# Designing a minibinder against RibD

The target is riboflavin biosynthesis protein RibD.

Target sequence: MQSNILDDKFFMKKALLLAKKANWRTSPNPMVGAVIVKNGKIISEGYHKKAGLPHAEAEAIRNANESLKGATLYVTLEPCCHKDKKTPPCTDAIINSGINRVVIGMRDPNPKVSGKGVEILNNHGIKVIEGVLEEEVKKLNEFYIKYITTSRPFVILKIAMTLDGKIATPLGESKWITSEKSRKFVHLIRSRVDALLSAYGTVLKDNPMFTSRIKGGKNPLRVIIDPELKIPLNYHVYNPPPNTIAVVHEKKLNDKNIKHLIHRGIEIVSFSSEKVDLQWLMEELGKRQITSLMIEGGSSLNSYALWSGIVDKLMIFIAPKIIGGAQSYPSIGGNIYKNLDEAFEIKDLKIRMFGGDIFIEGYLKGLKKF

Starting binder sequence: MIEWVRLTRRQRRQAARIARRLRRRGDRESLAYRTDEFISYRFRLYDRRDGLWYLVFATTNLRTGNITFRARYSL

Predicted complex (target, then binder):
């Protein structure tokens, strides 16, 4: 009994490592890995490489060079039971293969299908074990979990600041606060998220490219809040690639610059309120099946994102520098504050070093909400 | 990260008919944006050739009638 549990964790870890090989390129699909074990030995494996390609368990079954009768399948996510027009559901493939035991990392949180794959397998006499390395699988797929349960992206708020909490001097000097290693890690995260959110203030100041700069990596869709169309057309964010969504006030929809943006393939998203409602913007991004978003903004956007309640995960890089000054830009600005007993408290806090910088990450609501 | 897929010209024509059908049915959730010169729709498209769903963005230049498309794989 105890040794079987340890064996299951060992093989599920192998499936999890396979899932990671997709390198966040499966959006809007989750990252899924699978191994098939017979007589204590991995005899086949598969992982979902990207959207439009086979599921992990179907690939593992197809790749087998021997009979699967009596084998155990380890898969990080509950097998799909949806029939599409060209391929059978993964539950059918498993049933027909001779596999008699399936070990699952987590149930699919998609409310349309959650638990149905497990039910189908059980009804066909296949033993199903669930929850093996579940927390690791949830962390790997936090983008998918948030998106499929809420129709909104998983939101990361990124902050790079001095030890005394500043992102710029009063004169706007901000390059470079954090180390090269910290900046490289930010570029890695850019290569993993579907989209990046910033606003005209940061763009006007820095003219950033918002690219990943990772060899073989892809760039996020750039979502730029520019309500009054103040960003000049020659700035990087308005010159694809990578592509951009311009978030503008509706009063600017017939500005002459709009047609230039549209001719460049830039999508327009408009709002009518005095300020853009960030909860509404998350809904709009969700309609576009954007499953993840990193915010790389300034003091005001950081504050607005936090108070709007859209942030799921915080990523803070703290350089061992002090710049001082009451007029220096704080990492989280604006005029709204909390009393100490009402402060935001960060859950599941983890701390590590990046080239002399302190890196802190944590969650606004925790990992276990479903 | 988003993997963009380009439709063939046949698929563009088919997508345009779907966009018109959705408009006739009054499906306002398909409207992405409208200006004096452009209208853009967002809708799902099932492609029987490969058995996959796509999320399609169809943008029409109202002055010329030209339509451009963008697509990605859909859930």
């Amino acid at each position: 009994m105890q040794s079987n549990i340890l064996d299951d964790k060992f093989f599920m870890k192998k499936a999890l490592l396979l899932a990671k090989k997709a390198n966040w390129r499966t959006s809007p699909n989750p990252m899924v890995g699978a191994v098939i074990v017979k007589n204590g030995k991995i005899i086949s494996e598969g992982y979902h490489k990207k959207a439009g390609l086979p599921h992990a368990e179907a690939e593992a079954i197809r790749n087998a060079n021997e009979s699967l009768k009596g084998a155990t399948l380890y898969v990080t996510l509950e097998p799909c039971c949806h029939k599409d027009k060209k391929t059978p559901p993964c539950t059918d493939a498993i049933i027909n293969s001779g596999i008699n035991r399936v070990v699952i990392g987590m149930r699919d949180p998609n409310p349309k299908v959650s638990g149905k794959g497990v039910e189908i397998l059980n009804n066909h006499g296949i033993k199903v074990i669930e929850g093996v390395l579940e927390e690791e699988v949830k962390k790997l797929n936090e983008f998918y979990i948030k998106y499929i349960t809420t129709s909104r992206p998983f939101v990361i708020l990124k902050i790079a600041m001095t030890l005394d909490g500043k992102i710029a001097t009063p004169l706007g000097e901000s390059k470079w606060i954090t180390s090269e290693k910290s900046r490289k890690f930010v570029h890695l995260i850019r290569s993993r998220v579907d989209a990046l959110l910033s606003a005209y203030g940061t763009v006007l100041k820095d003219n950033p490219m918002f690219t990943s700069r990772i060899k073989g990596g892809k760039n996020p869709l750039r979502v730029i809040i520019d309500p009054e169309l103040k960003i000049p057309l020659n700035y990087h964010v308005y010159n694809p690639p990578p592509n951009t969504i311009a978030v503008v006030h509706e009063k600017k929809l017939n500005d002459k610059n709009i047609k230039h943006l549209i001719h460049r393939g830039i999508e327009i998203v408009s709002f009518s309120s005095e300020k853009v409602d960030l909860q509404w913007l998350m809904e709009e991004l969700g309609k576009r099946q954007i499953t993840s978003l990193m915010i790389e903004g300034g003091s005001s956007l950081n504050s607005y994102a936090l108070w709007s309640g859209i942030v799921d995960k915080l990523m803070i890089f703290i350089a061992p520098k002090i710049i001082g000054g009451a007029q220096s830009y704080p990492s989280i600005g604006g005029n709204i504050y909390k009393n100490l007993d009402e402060a935001f408290e960060i859950k599941d806090l983890k701390i590590r070093m990046f080239g002399g910088d302190i890196f802190i990450e944590g969650y606004l609501k925790g990992l276990k909400k479903f | 990260m988003i993997e963009w897929v380009r439709l063939t010209r046949r698929q563009r024509r088919q997508a345009a008919r779907i966009a018109r059908r959705l408009r006739r049915r009054g499906d306002r959730e398909s409207l992405a944006y409208r200006t004096d010169e452009f209208i853009s729709y967002r809708f799902r498209l099932y492609d029987r050739r490969d058995g996959l769903w796509y999320l399609v963005f169809a943008t029409t230049n109202l002055r010329t009638g030209n339509i451009t498309f963008r697509a990605r794989y859909s859930l």

All structures and binding outcomes here are computed predictions, and none was measured experimentally.

## The strands and their connecting loops

Problem 1. Choose one label for E37D/F38Y in the starting binder: beneficial, detrimental, or neutral.

Solution. Beneficial, as predicted, and both replacements are carried forward. Binder Asp37, like the glutamate before it, only grazes target Lys259. In strand 2, Phe38 lies against target Lys259, Ile262 and His263, whereas Tyr38 keeps only Ile262. A new salt bridge from binder Arg70 to target Glu267 may help, but neither replacement can be credited alone.

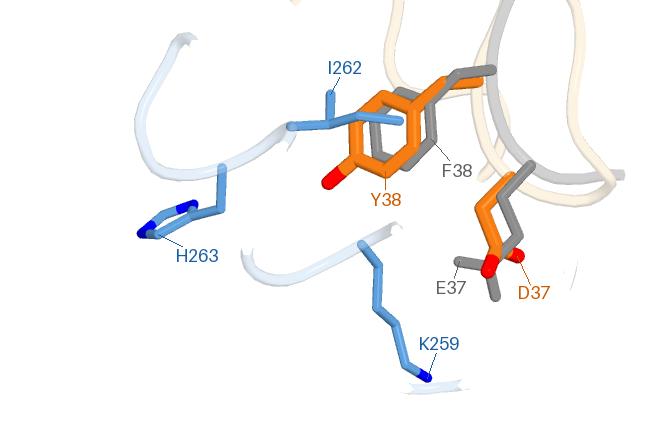
E37D/F38Y beside target Lys259, Ile262 and His263, with old side chains gray, new ones orange and target residues blue. The close-ups each come from a single predicted structure, whose polar contacts are dashed; only those that persist from model to model count as bonds in the text.

Problem 2. In which direction does A32M/D36S/L55V push binding, relative to the best design so far?

Solution. Sharply downward in the prediction, so it is discarded. Binder Met32 gains contact with target Glu267, but Ser36 loses the loop's backbone hydrogen bond and packing with target Asn254. In strand 3, the shorter Val55 keeps target Gln289 but no longer reaches Arg288, which also loses contacts with binder Arg42 and Arg72. Loosening there may contribute.

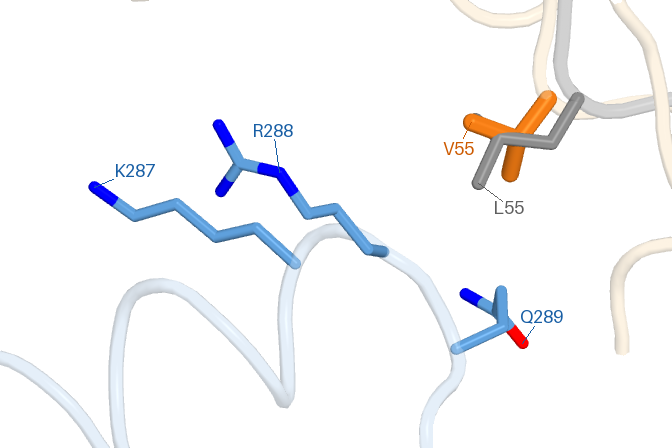
L55V beside target Lys287, Arg288 and Gln289.

Problem 3. Assess whether Y33K/R48D/R72I damages binding to the target.

Solution. It does; predicted binding suffers badly, and the variant is dropped. It cannot be placed reliably, so its contacts are unknown. Beforehand, binder Tyr33 rests on target Ile262 and Ile268, binder Arg48 sits near the like-charged target Lys85, and binder Arg72 hydrogen-bonds to target Ser27 and the backbone of Arg288 and Gln289. An isoleucine side chain cannot form those bonds, which is one possible cause.

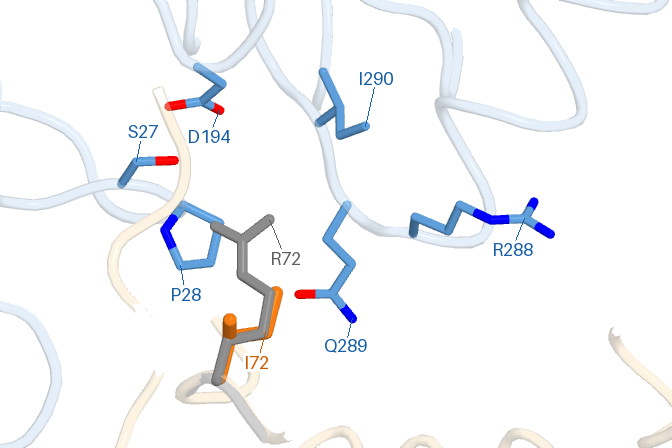
R72I, overlaid on the earlier design's pose, near target Ser27, Arg288 and Gln289.

Problem 4. Tell me whether the Y33R/G51N variant gains or loses affinity for the target.

Solution. It loses much of its predicted affinity and is set aside. Again, no dependable binding arrangement emerges. Binder Gly51 originally just brushes target Asp84 and Lys86. Arg33, like lysine, would bring a charge toward the target's isoleucines, plausibly a poor match, though losing glycine's flexibility could also matter.

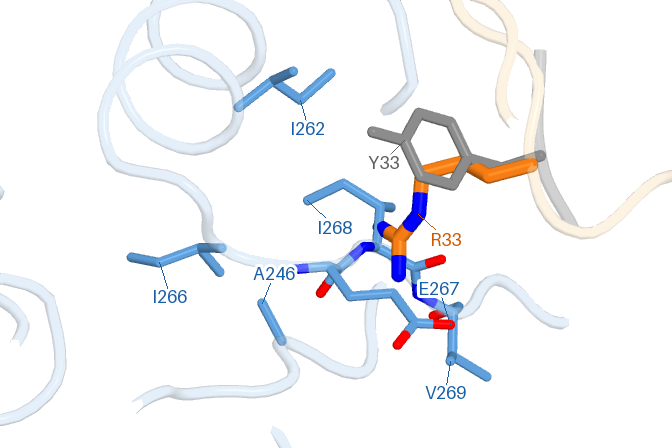
Y33R, overlaid on the earlier design's pose, near target Ile262, Glu267 and Ile268.

## The chain ends and accompanying strand positions

Problem 5. Is M1G best labelled beneficial, detrimental, or neutral?

Solution. Beneficial in the prediction, and Gly1 is kept. Binder Met1 lies against target Ser191, Lys218, Asn219 and Pro220, while its backbone bonds to Trp24, Arg192 and Asp194. Gly1 instead bonds to the backbone of target Ser191 and Val193. Binder Glu3 trades its salt bridge with target Lys50 for one with Arg25 and settles against Lys218. Removing the side chain may let the terminus seat more comfortably.

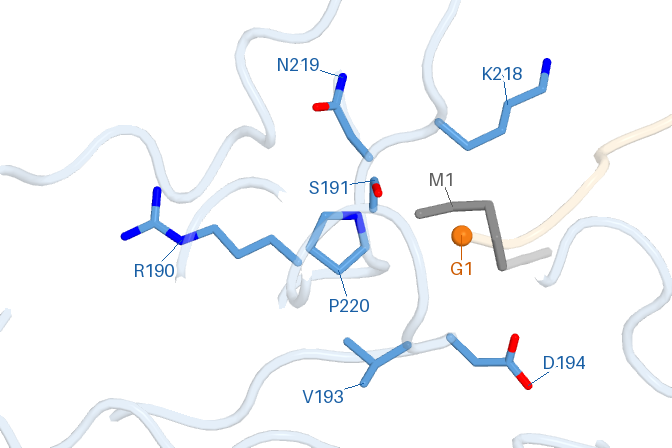
M1G beside target Ser191, Val193, Asp194 and Lys218.

Problem 6. In which direction does A32G/L75E push binding?

Solution. Steeply downward, as modelled, so neither replacement stays. The binder's terminal Leu75 nestles against target Pro28 and Tyr147, with a backbone hydrogen bond to Gln289. Glu75 loses these and merely skims target Asn29 and Gln289, suggesting that a carboxylate suits this nonpolar patch poorly. Binder Gly32 also gives up alanine's faint contacts and may destabilize strand 1.

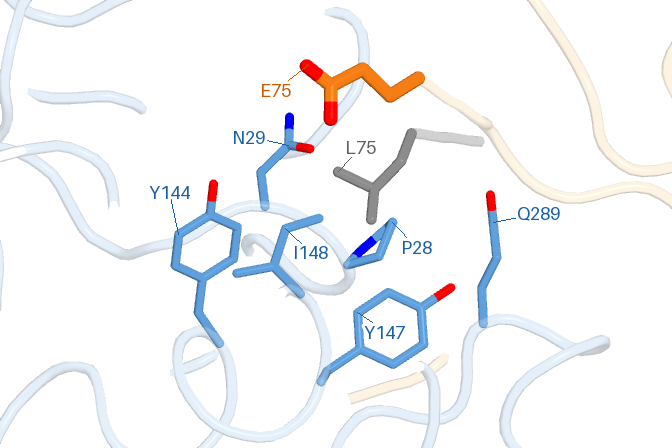
L75E beside target Pro28, Asn29, Tyr147 and Gln289.

Problem 7. Assess whether E3V/W4Y/L55G damages binding.

Solution. It does; computed binding suffers greatly, and the variant is rejected. Binder Val3 touches target Arg25 but cannot reproduce glutamate's salt bridges to Arg25 and Lys218. Binder Gly55 has no side chain to cover target Arg288 and Gln289. These losses apparently outweigh a new hydrogen bond from binder Tyr4 to target Asn243, which tryptophan only grazes.

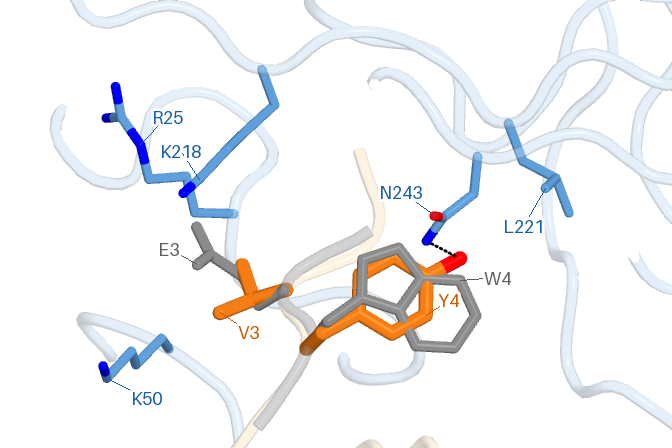
E3V/W4Y beside target Arg25, Lys218, Leu221 and Asn243.

Problem 8. Tell me whether the I2V/Y38H/R42E variant gains or loses affinity.

Solution. It loses predicted affinity by a wide margin and is not kept. The smaller binder Val2 retains target Asp194 but loses Leu221, while binder His38 retains target Ile262 but loses Lys259. Binder Glu42 might seem a good partner for target Lys287 and Arg288, yet it hardly reaches them, whereas arginine lies against both despite its like charge. Lost packing at any of these sites could be responsible.

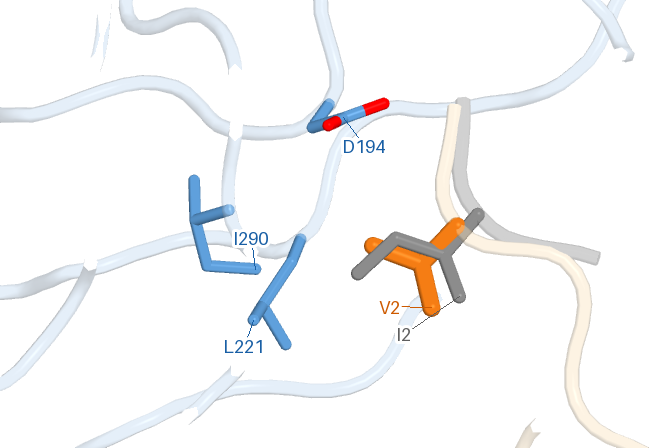
I2V beside target Asp194, Leu221 and Ile290.

## The loop at target Asn254 and the neighboring strands

Problem 9. Choose one label for D36N/T59I: beneficial, detrimental, or neutral.

Solution. Neutral in the prediction, so the best design so far stands. Binder Asn36 preserves aspartate's packing and backbone hydrogen bond with target Asn254 and adds a side-chain bond, without evident benefit. Binder position 59 stays at the fringe of target Ile262 as either threonine or isoleucine.

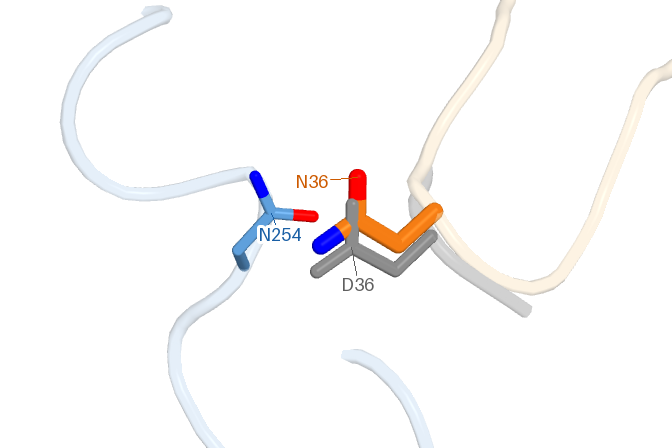
D36N beside target Asn254.

Problem 10. In which direction does A32T/Y33L/L52N push binding?

Solution. Upward, as computed, and all three replacements are carried forward. Binder Thr32 remains as peripheral as alanine, Leu33 keeps target Ile268 while releasing Ile262 and Glu267, and binder Asn52 eases away from target Gly52. These local contacts do not explain the gain. It may arise elsewhere: binder Trp4 now meets target Leu221, binder Arg42 bonds to the backbone of target Lys287, and binder Gly1 shifts from target Ser191 and Val193 to Trp24.

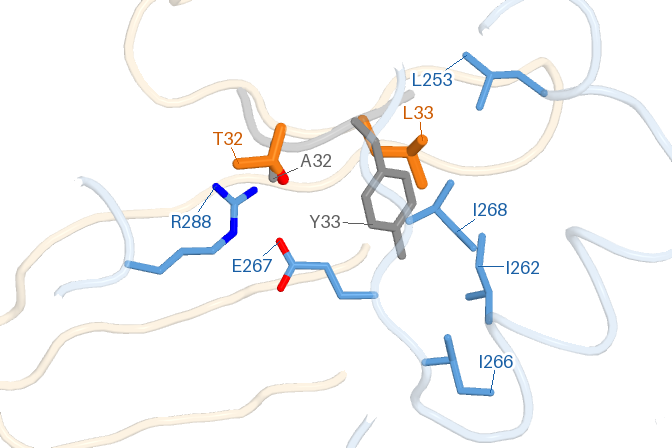
A32T/Y33L beside target Ile262, Glu267, Ile268 and Arg288.

Problem 11. Assess whether D36E damages binding.

Solution. It doesn't; predicted binding is about the same, and Asp36 stays. The longer binder Glu36 still rests against target Asn254 but loses the backbone hydrogen bond, suggesting that this bond is dispensable.

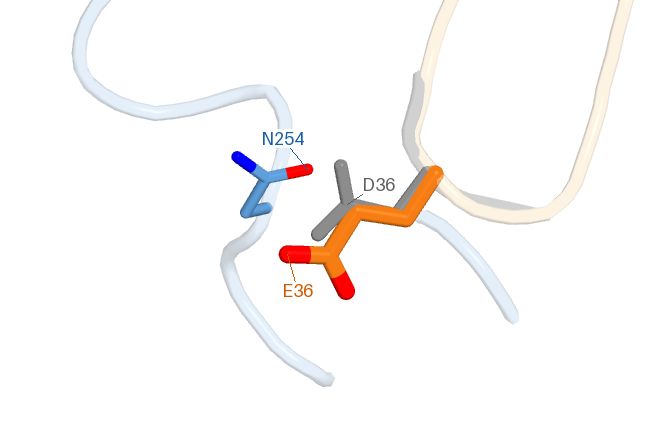
D36E beside target Asn254.

## The strands facing target Asn243 and Arg288

Problem 12. Tell me whether the L33Q/R42Q/R70F variant gains or loses affinity.

Solution. It loses a great deal of predicted affinity and is discarded. Binder Gln33 contacts target Ile262 in place of Ile268. Binder Gln42 keeps the bond to target Lys287's backbone and the contact with Arg288, but loses packing against Lys287. In strand 4, Phe70 touches target Asn243 and Gly265 without arginine's hydrogen bonds to them. Binder Trp4 also leaves target Leu221, so the cost may be shared.

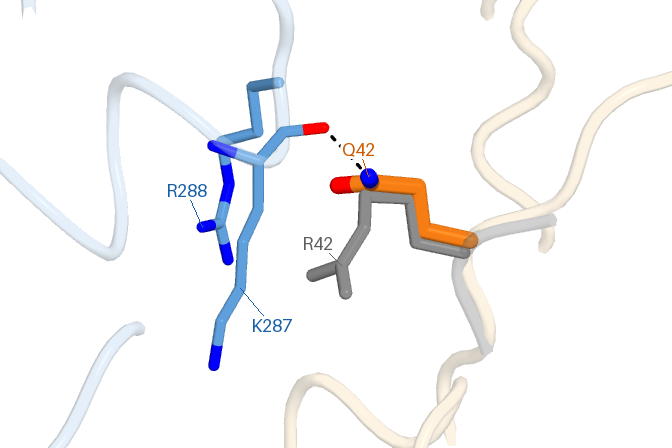
R42Q beside target Lys287 and Arg288.

Problem 13. Choose one label for F57Y/R70Y: beneficial, detrimental, or neutral.

Solution. Detrimental in the prediction, so the best design so far is unchanged. Binder Tyr57 keeps target Arg288 and adds Glu267. Binder Tyr70 preserves the bond to target Gly265's backbone but loses Asn243. As in the previous trial, binder Gly1 changes backbone partners and Trp4 leaves target Leu221. Both trials suggest that an aromatic ring cannot replace Arg70's hydrogen bonding, though neither isolates it.

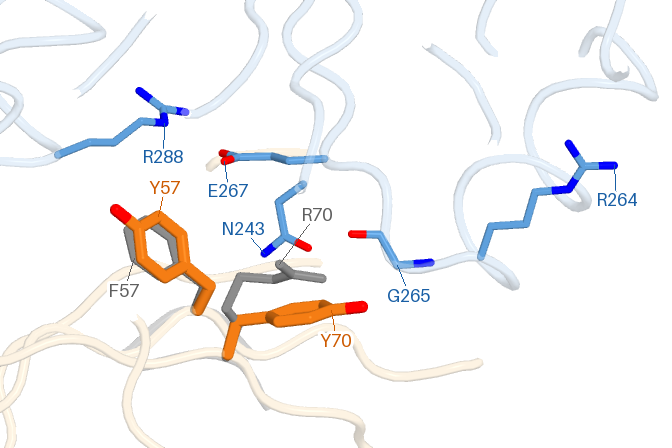
F57Y/R70Y beside target Asn243, Gly265, Glu267 and Arg288.

## The whole interface

The overall best design comes from trial 10 and carries M1G/A32T/Y33L/E37D/F38Y/L52N. It is predicted to bind far better than the start, with a confidently modelled interface.

Final binder sequence: GIEWVRLTRRQRRQAARIARRLRRRGDRESLTLRTDDYISYRFRLYDRRDGNWYLVFATTNLRTGNITFRARYSL

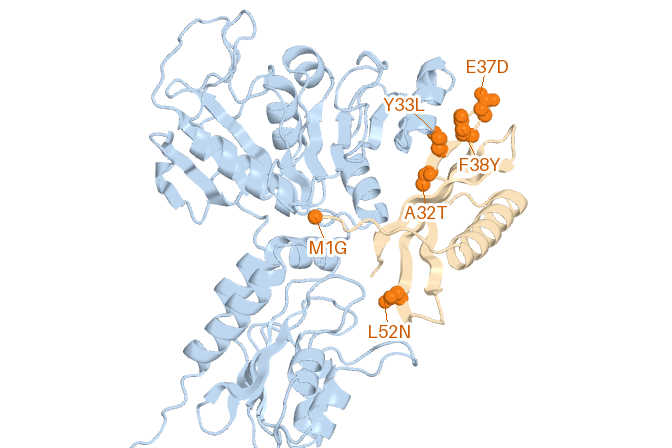
The final complex, with the target pale blue, the binder pale orange and side chains that differ from the start as orange spheres.

At the binder's N-terminus, the predictions favor Gly1, the only improvement traced to a single replacement. Most other preferences are inferred from combined changes. They point to hydrophobic Ile2 and Trp4 against target Leu221, and acidic Glu3 beside target Arg25 and Lys218. Substantial nonpolar side chains appear to suit binder position 33 at target Ile268, positions 55 and 57 at Arg288, and position 75 at Pro28 and Tyr147. Arginine is favored at binder positions 42, 70 and 72, where its length and hydrogen-bond donors reach the target's backbone. Binder position 36 accepts aspartate, asparagine or glutamate, all of which stay against target Asn254.

The predictions argue against charges at binder positions 33 and 75, smaller side chains at 2 and 55, removal of the acid at 3, and aromatic rings at 70. They also caution against replacing binder Arg42 merely because its target neighbors are positively charged.